# Editing a minibinder against the Pseudomonas carbon storage regulator

The target is the carbon storage regulator of Pseudomonas: MRGLTLTRTTGQQIHLKVEEGISAEELLEELKAGIMITLLEYRSGGARINIQAPDCVGIGRPEYRTVEDMA

The starting design is an 85-residue minibinder: GSSESLAGLDIFLDVDIGKLIVPISFRVNGKDKPVTFDITKLSIKELKKVQKKALKLVSKSKHKKEYEALINSIFKSLFEIKKNS

The two are predicted to dock like this:
Amino acid sequence: MRGLTLTRTTGQQIHLKVEEGISAEELLEELKAGIMITLLEYRSGGARINIQAPDCVGIGRPEYRTVEDMA
Amino acid sequence: GSSESLAGLDIFLDVDIGKLIVPISFRVNGKDKPVTFDITKLSIKELKKVQKKALKLVSKSKHKKEYEALINSIFKSLFEIKKNS
């Protein structure tokens, strides 16, 4: 299985962002392979998701960013 | 003007257990309102309209070509998920 496999529960997100330092030409060339999002499995408590993306597209988990900001 | 980097486009995929991946949010250069959609309730025709709206959000970017390629690649995958569900 190529790409990054994540387990997510309801309300969690996956963040896709272009990595710093890539040129426009490199990004367009890398994107010819495409981005593939596949639901591998889900059950009560979670979903397993595979994302195949070029290395120039970062895949992250943003859920830690704002918990303390609610105060 | 201001400098706009390729890393100015943020895309968030929200997960809803029991359904396909649901709404996509876009934010360009930290600028305000993300565009969020619930693709599980849309026809293929309506999903194409959502794609067009997302493309419009980036239409004035100096990185329009690159952002459109990224958005189109994501939507191609979303169309496949919807066809297979």
């Amino acid at each position: 299985m190529r790409g990054l496999t994540l387990t997510r529960t309801t309300g969690q997100q996956i963040h896709l962002k272009v990595e710093e330092g890539i040129s426009a030409e490199e990004l367009l060339e890398e994107l010819k392979a495409g981005i593939m999002i596949t639901l591998l499995e889900y059950r009560s408590g979670g979903a397993r998701i595979n994302i195949q993306a070029p290395d120039c597209v970062g895949i992250g988990r943003p859920e830690y960013r704002t918990v303390e900001d609610m105060a | 003007g201001s400098s706009e980097s390729l890393a100015g486009l943020d895309i968030f995929l929200d997960v809803d257990i029991g359904k396909l991946i649901v709404p996509i949010s876009f934010r360009v250069n930290g600028k305000d309102k993300p565009v969020t959609f619930d693709i599980t309730k849309l026809s293929i025709k309506e999903l194409k309209k959502v794609q067009k709206k997302a493309l419009k959000l980036v239409s004035k970017s100096k990185h329009k070509k690159e952002y459109e390629a990224l958005i189109n690649s994501i939507f191609k995958s979303l169309f496949e998920i919807k066809k297979n569900s």

All structures here are computed, and every outcome is a prediction drawn from the modelled interface rather than a measurement.

(1) The first mutant changes the binder's Ala7 to Asp, Asp10 to Tyr and Ser73 to Val. It ranks worse than the start, which remains the running best. Asp10 originally forms a salt bridge with target Lys17, which tyrosine cannot do, and Ser73 hydrogen-bonds to the backbone of target Ile35 through a hydroxyl that valine lacks. Either loss could matter, but the mutant has no reliable modelled complex to inspect.

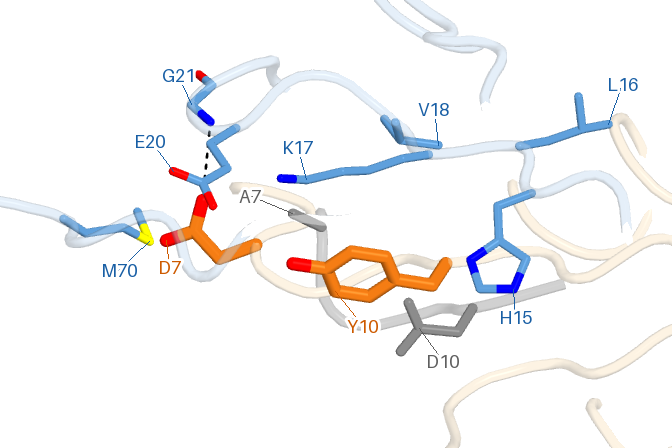
Asp10 to Tyr and Ala7 to Asp near target His15, Lys17 and Glu20, with old side chains gray, new ones orange and target residues blue. Throughout, dashed lines are the polar contacts of just the one model drawn; the discussion ignores those that don't recur across predictions.

(2) With Leu20 to Lys and Lys41 to Ser, predicted binding is improved, and both edits are kept. Leu20, on the binder's second strand, has no consistent partner, whereas Lys20 lies against target Tyr42. Lysine's long, positively charged chain suits an aromatic ring. Loop position 41 makes no lasting contact either way, so Lys20 is the likelier contributor, though it is not tested alone.

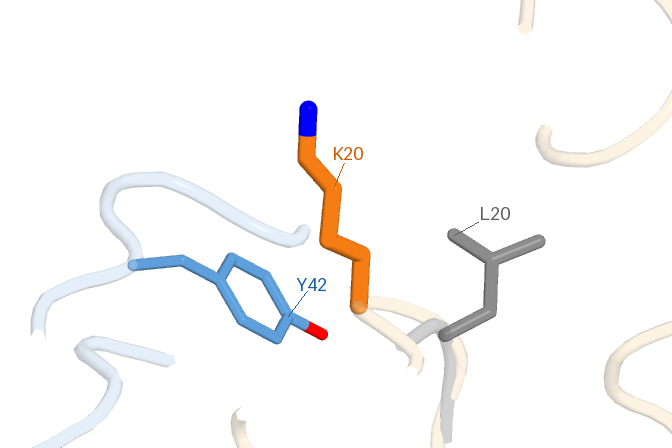
Leu20 to Lys beside target Tyr42.

(3) Ala7 to Lys and Lys20 to Leu together rank far worse and are dropped. In the running best, Ala7's backbone hydrogen-bonds to target Lys17 and Lys20 meets target Tyr42. The mutant cannot be placed with confidence; repulsion from target Lys17 and loss of the lysine beside the ring are both plausible causes.

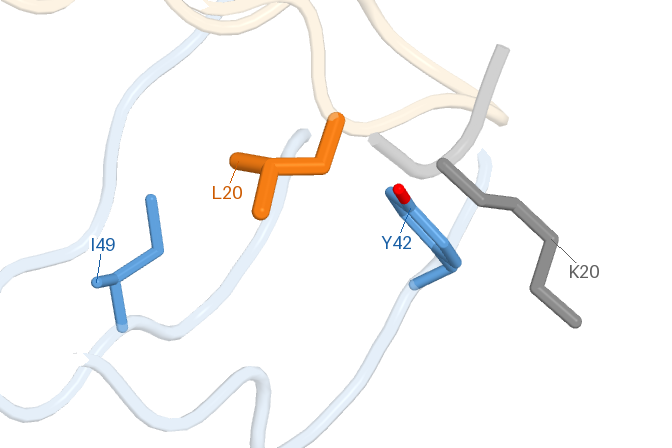
Lys20 to Leu near target Tyr42 and Ile49.

(4) Ile17 to Lys with Val35 to Ile is expected to reduce affinity sharply, so the running best stands. Binder Val35 has no regular target contact, but Ile17 sits in a loop against target Gly46 and Ala47. These small residues offer nothing to offset a charge, which may disfavor lysine, although the new binding geometry is uncertain.

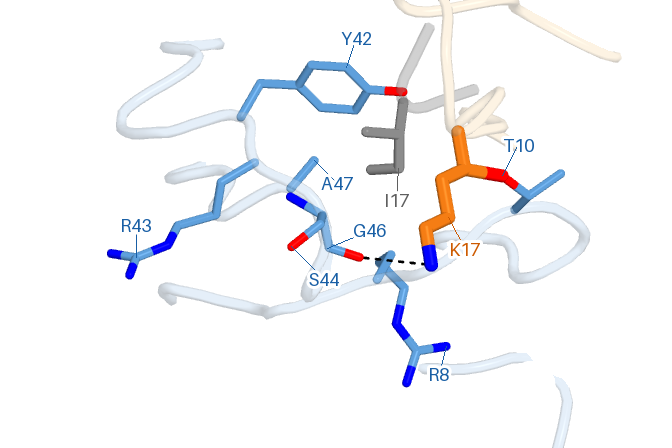
Ile17 to Lys among target Arg8, Thr10, Gly46 and Ala47.

(5) This mutant combines Leu6 to Phe and Glu66 to Arg. Predicted binding is greatly reduced, and neither edit is kept. Leu6, in a binder loop, and Glu66, on its second helix, both rest against Ala24 and Leu27 of the target's helix. Larger side chains might crowd this shared patch, but no trustworthy complex emerges to show it.

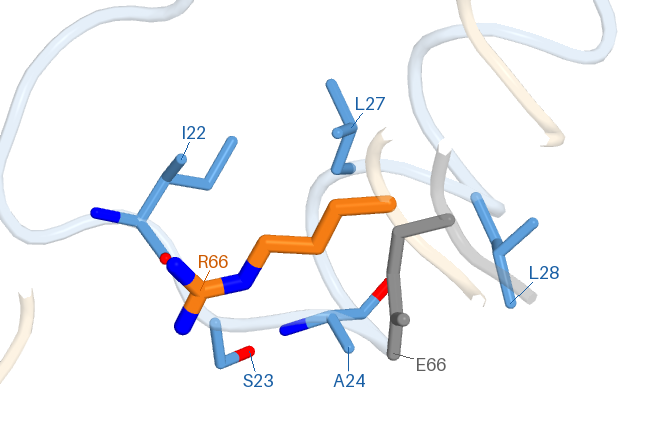
Glu66 to Arg facing target Ala24, Leu27 and Leu28.

(6) Changing Ile17 to Met and Ser77 to Tyr is predicted to impair binding severely, and the mutant is discarded. Its placement is unresolved, so only the old contacts offer clues. Ser77, on the binder's second helix, touches target Met36 and hydrogen-bonds to the backbone of target Ile37, an approach perhaps too close for a ring. Flexible methionine may also fit target Gly46 and Ala47 less well.

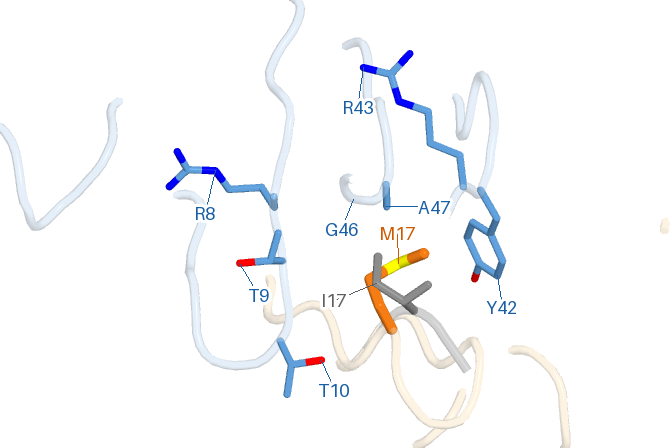
Ile17 to Met near target Thr10, Gly46 and Ala47.

(7) Phe12 to Ile with Val28 to Pro ranks far worse, leaving the running best unchanged. Phe12, on the binder's first strand, spreads across target Gln13, His15 and Pro62, a surface isoleucine may cover poorly. Val28 has no steady partner, but proline removes a backbone hydrogen-bond donor and could disturb the binder's second strand. Without a dependable complex, both remain inferences.

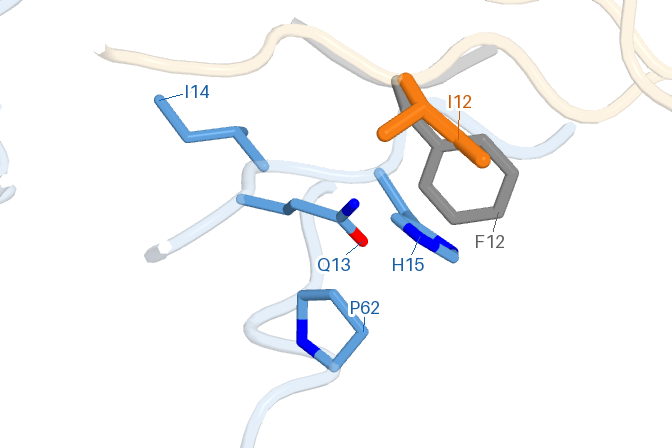
Phe12 to Ile against target Gln13, His15 and Pro62.

(8) Phe12 to Ile now comes with Lys20 to Leu. Predicted binding is again much reduced, with no clear binding mode, and both edits are rejected. The mutant gives up the ring beside target His15 and the lysine beside target Tyr42. The shared result with mutant 7 suggests Phe12 matters, though each companion edit could be harmful itself.

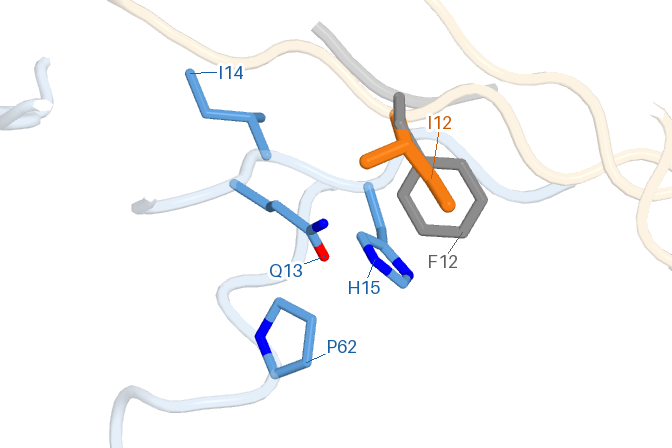
Phe12 to Ile with target Gln13, Ile14, His15 and Pro62.

(9) Ala7 to Gly, Asp14 to Glu and Val22 to Ile are together expected to enhance affinity, giving a new running best. Glu14, on the first strand, keeps the hydrogen bond to target Gln13 and also touches target Gly11, plausibly through its extra length. Gly7 loses the backbone bond to target Lys17, and Ile22 makes no firm contact, so the contacts explain the gain only partly.

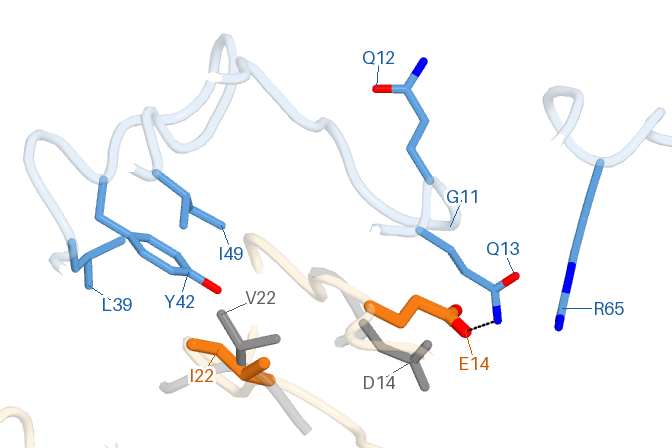
Asp14 to Glu and Val22 to Ile with target Gly11, Gln13, Leu39 and Tyr42.

(10) The mutant with Asp10 to Glu and Pro23 to Ile ranks better and is carried forward. Glu10 retains the hydrogen bond to target His15 and reaches target Lys17, whose positive charge suits an acid. Ile23 has no consistent target contact but may fit a strand better than proline. Nearby, binder Asp16 takes over from Ile17 in hydrogen-bonding to target Thr10, while binder Val15 loses contact with target Arg8 and its backbone bond to Gly11.

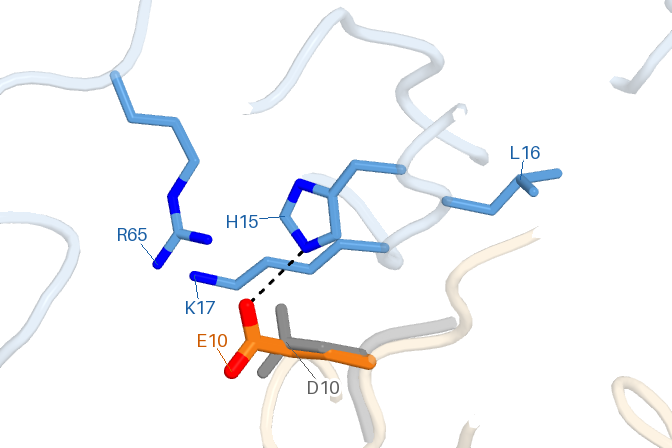
Asp10 to Glu beside target His15 and Lys17.

(11) Ile17 to Pro with Ile21 to Thr is predicted to improve binding, and both join the running best. By now Ile17 only grazes target Ala47, whereas Pro17 nestles against target Thr9, Gly46 and Ala47. Its compact, rigid ring may shape the loop in a way that lysine and methionine cannot. Binder Asp16 and Lys20 also settle against target Thr10 and Tyr42, respectively. Thr21 has no steady contact, and its share is unknown.

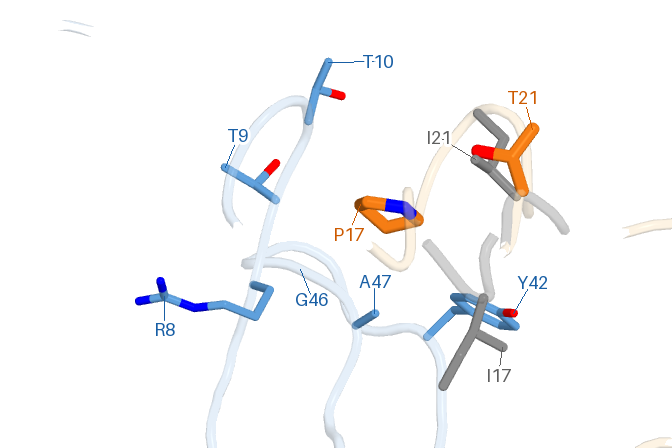
Ile17 to Pro and Ile21 to Thr with target Thr9, Gly46 and Ala47, the old binder overlaid on the new pose.

(12) With Glu10 to Leu and Ser77 to Tyr, the design ranks far worse and is set aside. Leucine cannot reproduce Glu10's hydrogen bond to target His15 or complement target Lys17. Tyrosine again puts bulk where serine approaches the backbone of target Ile37. Either could explain why no convincing complex is predicted.

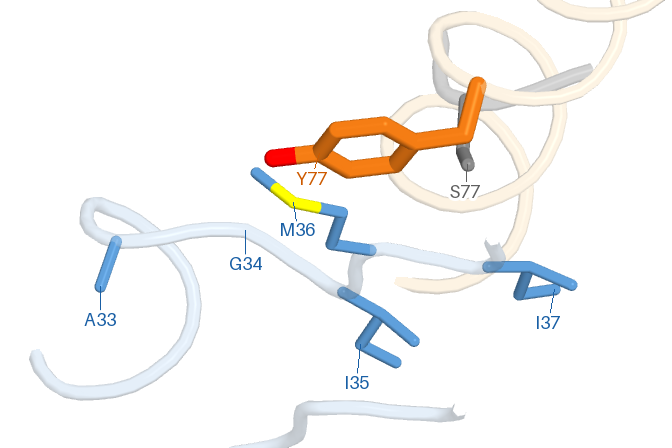
Ser77 to Tyr near target Ile35, Met36 and Ile37.

(13) Ile74 to Leu and Ser77 to Phe are expected to reduce affinity greatly, and neither is retained. Ile74 contacts target Ile35, and leucine's different branching might alter that fit, though the mutant's position is uncertain. Every mutant with a ring at binder position 77 has fared badly, suggesting limited room, but each also carries another edit.

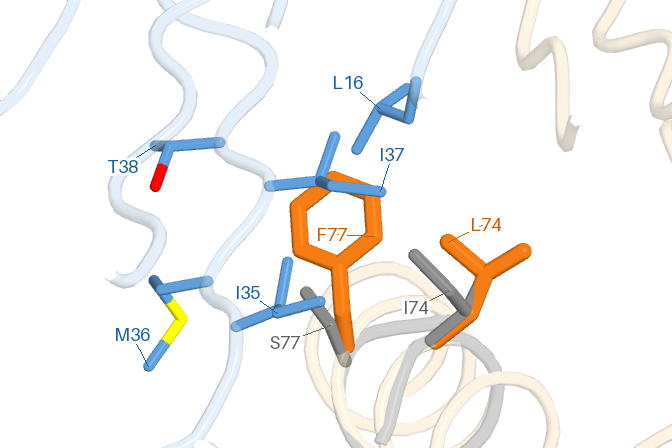
Ser77 to Phe and Ile74 to Leu near target Ile35, Met36 and Ile37, the mutant overlaid on the earlier pose.

(14) Leu6 to Val with Leu70 to His is predicted to impair binding heavily, so the running best holds. Leu6 touches target Val18, Ser23 and Leu27, while Leu70 meets target Leu31. Shorter valine and more polar histidine probably serve this largely hydrophobic surface less well, although the new contacts cannot be reliably modelled.

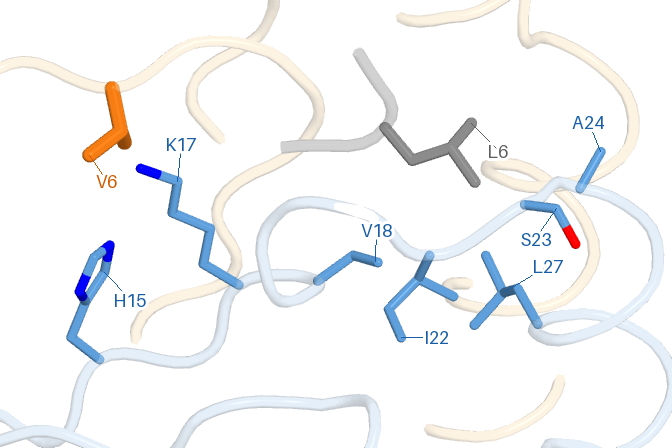
Leu6 to Val near target Val18, Ser23 and Leu27, the mutant overlaid on the earlier pose.

(15) After Ile11 to Met and Val15 to Ile, predicted binding is reduced, and the edits are dropped. Met11 preserves both backbone pairing and packing with target Leu16. Val15, however, fits among target Leu39, Tyr42, Ala47 and Ile49, while Ile15 only brushes target Ile37, Ala47 and Ile49. Binder Ser77 and Ile81 lose contacts too, so the extra carbon may keep the binder from seating fully.

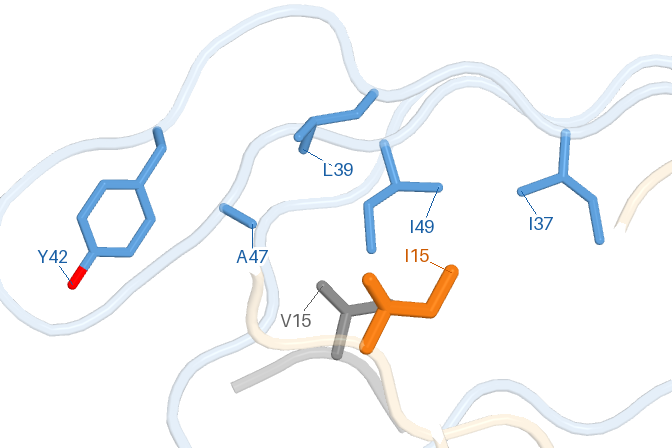
Val15 to Ile among target Ile37, Leu39, Tyr42, Ala47 and Ile49.

(16) Gly7 to Ala and Ile22 to Val restore two starting residues. The mutant ranks worse and is not kept. Both positions touch the target only lightly before and after, yet binder Val15 and Ile81 lose their packing against target Leu39. Gly7, Ile22 or both therefore seem to help indirectly.

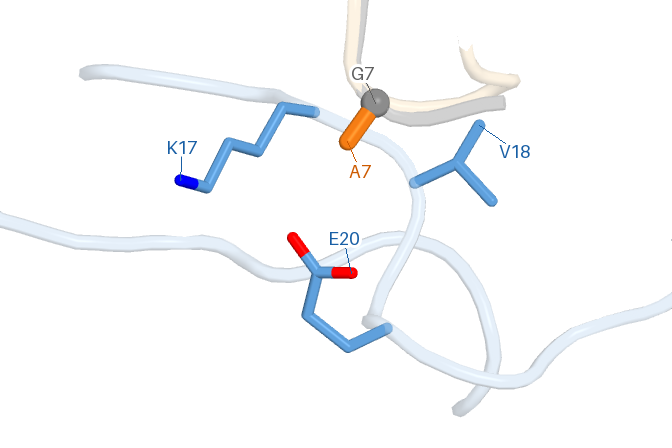
Gly7 to Ala near target Lys17, Val18 and Glu20.

(17) Ile11 to Trp with Ser73 to Phe ranks far worse and is rejected. Trp11 keeps its contacts with target Leu16 and adds target Ile37, while Phe73 extends from target Ile35 to Leu31 and Gly34. Meanwhile, binder Leu13 loses target Ile37 and binder Ile74 loses target Ile35. The rings appear to gain their contacts by displacing neighbors that already fit.

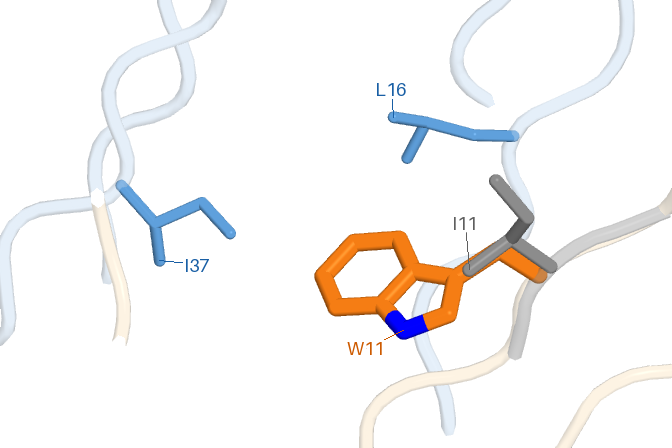
Ile11 to Trp beside target Leu16 and Ile37.

The overall best is mutant 11, which ranks far better than the start and has a confidently predicted interface. It carries Ala7 to Gly, Asp10 to Glu, Asp14 to Glu, Ile17 to Pro, Leu20 to Lys, Ile21 to Thr, Val22 to Ile, Pro23 to Ile and Lys41 to Ser.

Its sequence is: GSSESLGGLEIFLEVDPGKKTIIISFRVNGKDKPVTFDITSLSIKELKKVQKKALKLVSKSKHKKEYEALINSIFKSLFEIKKNS

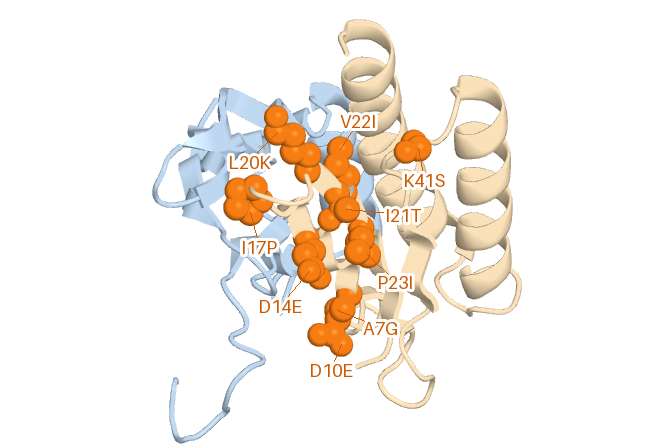
The final complex, with the target pale blue, the binder pale orange and side chains that differ from the start as orange spheres.

For this target, the predictions favor a binder strand whose Ile11 and Leu13 pair with the backbone of target Leu16 and Ile14. Along that strand they favor glutamates at 10 and 14 for polar partners, an aromatic ring at 12, and valine at 15 in the hydrophobic pocket. Beyond it, binder Asp16 bonds to target Thr10, a compact Pro17 meets target Gly46 and Ala47, and Lys20 lies against target Tyr42.

Elsewhere, the favored binder covers hydrophobic target residues with aliphatic Leu6, Leu70, Ile74 and Ile81, rests Lys65 and Glu66 against the target's helix, and keeps small serines at 73 and 77. Since edits always come in combination, each preference is an inference. The predictions argue against rings at 6, 11, 73 and especially 77, extra bulk at 15, long flexible chains at 17, charge at 7, and removing the acid at 10.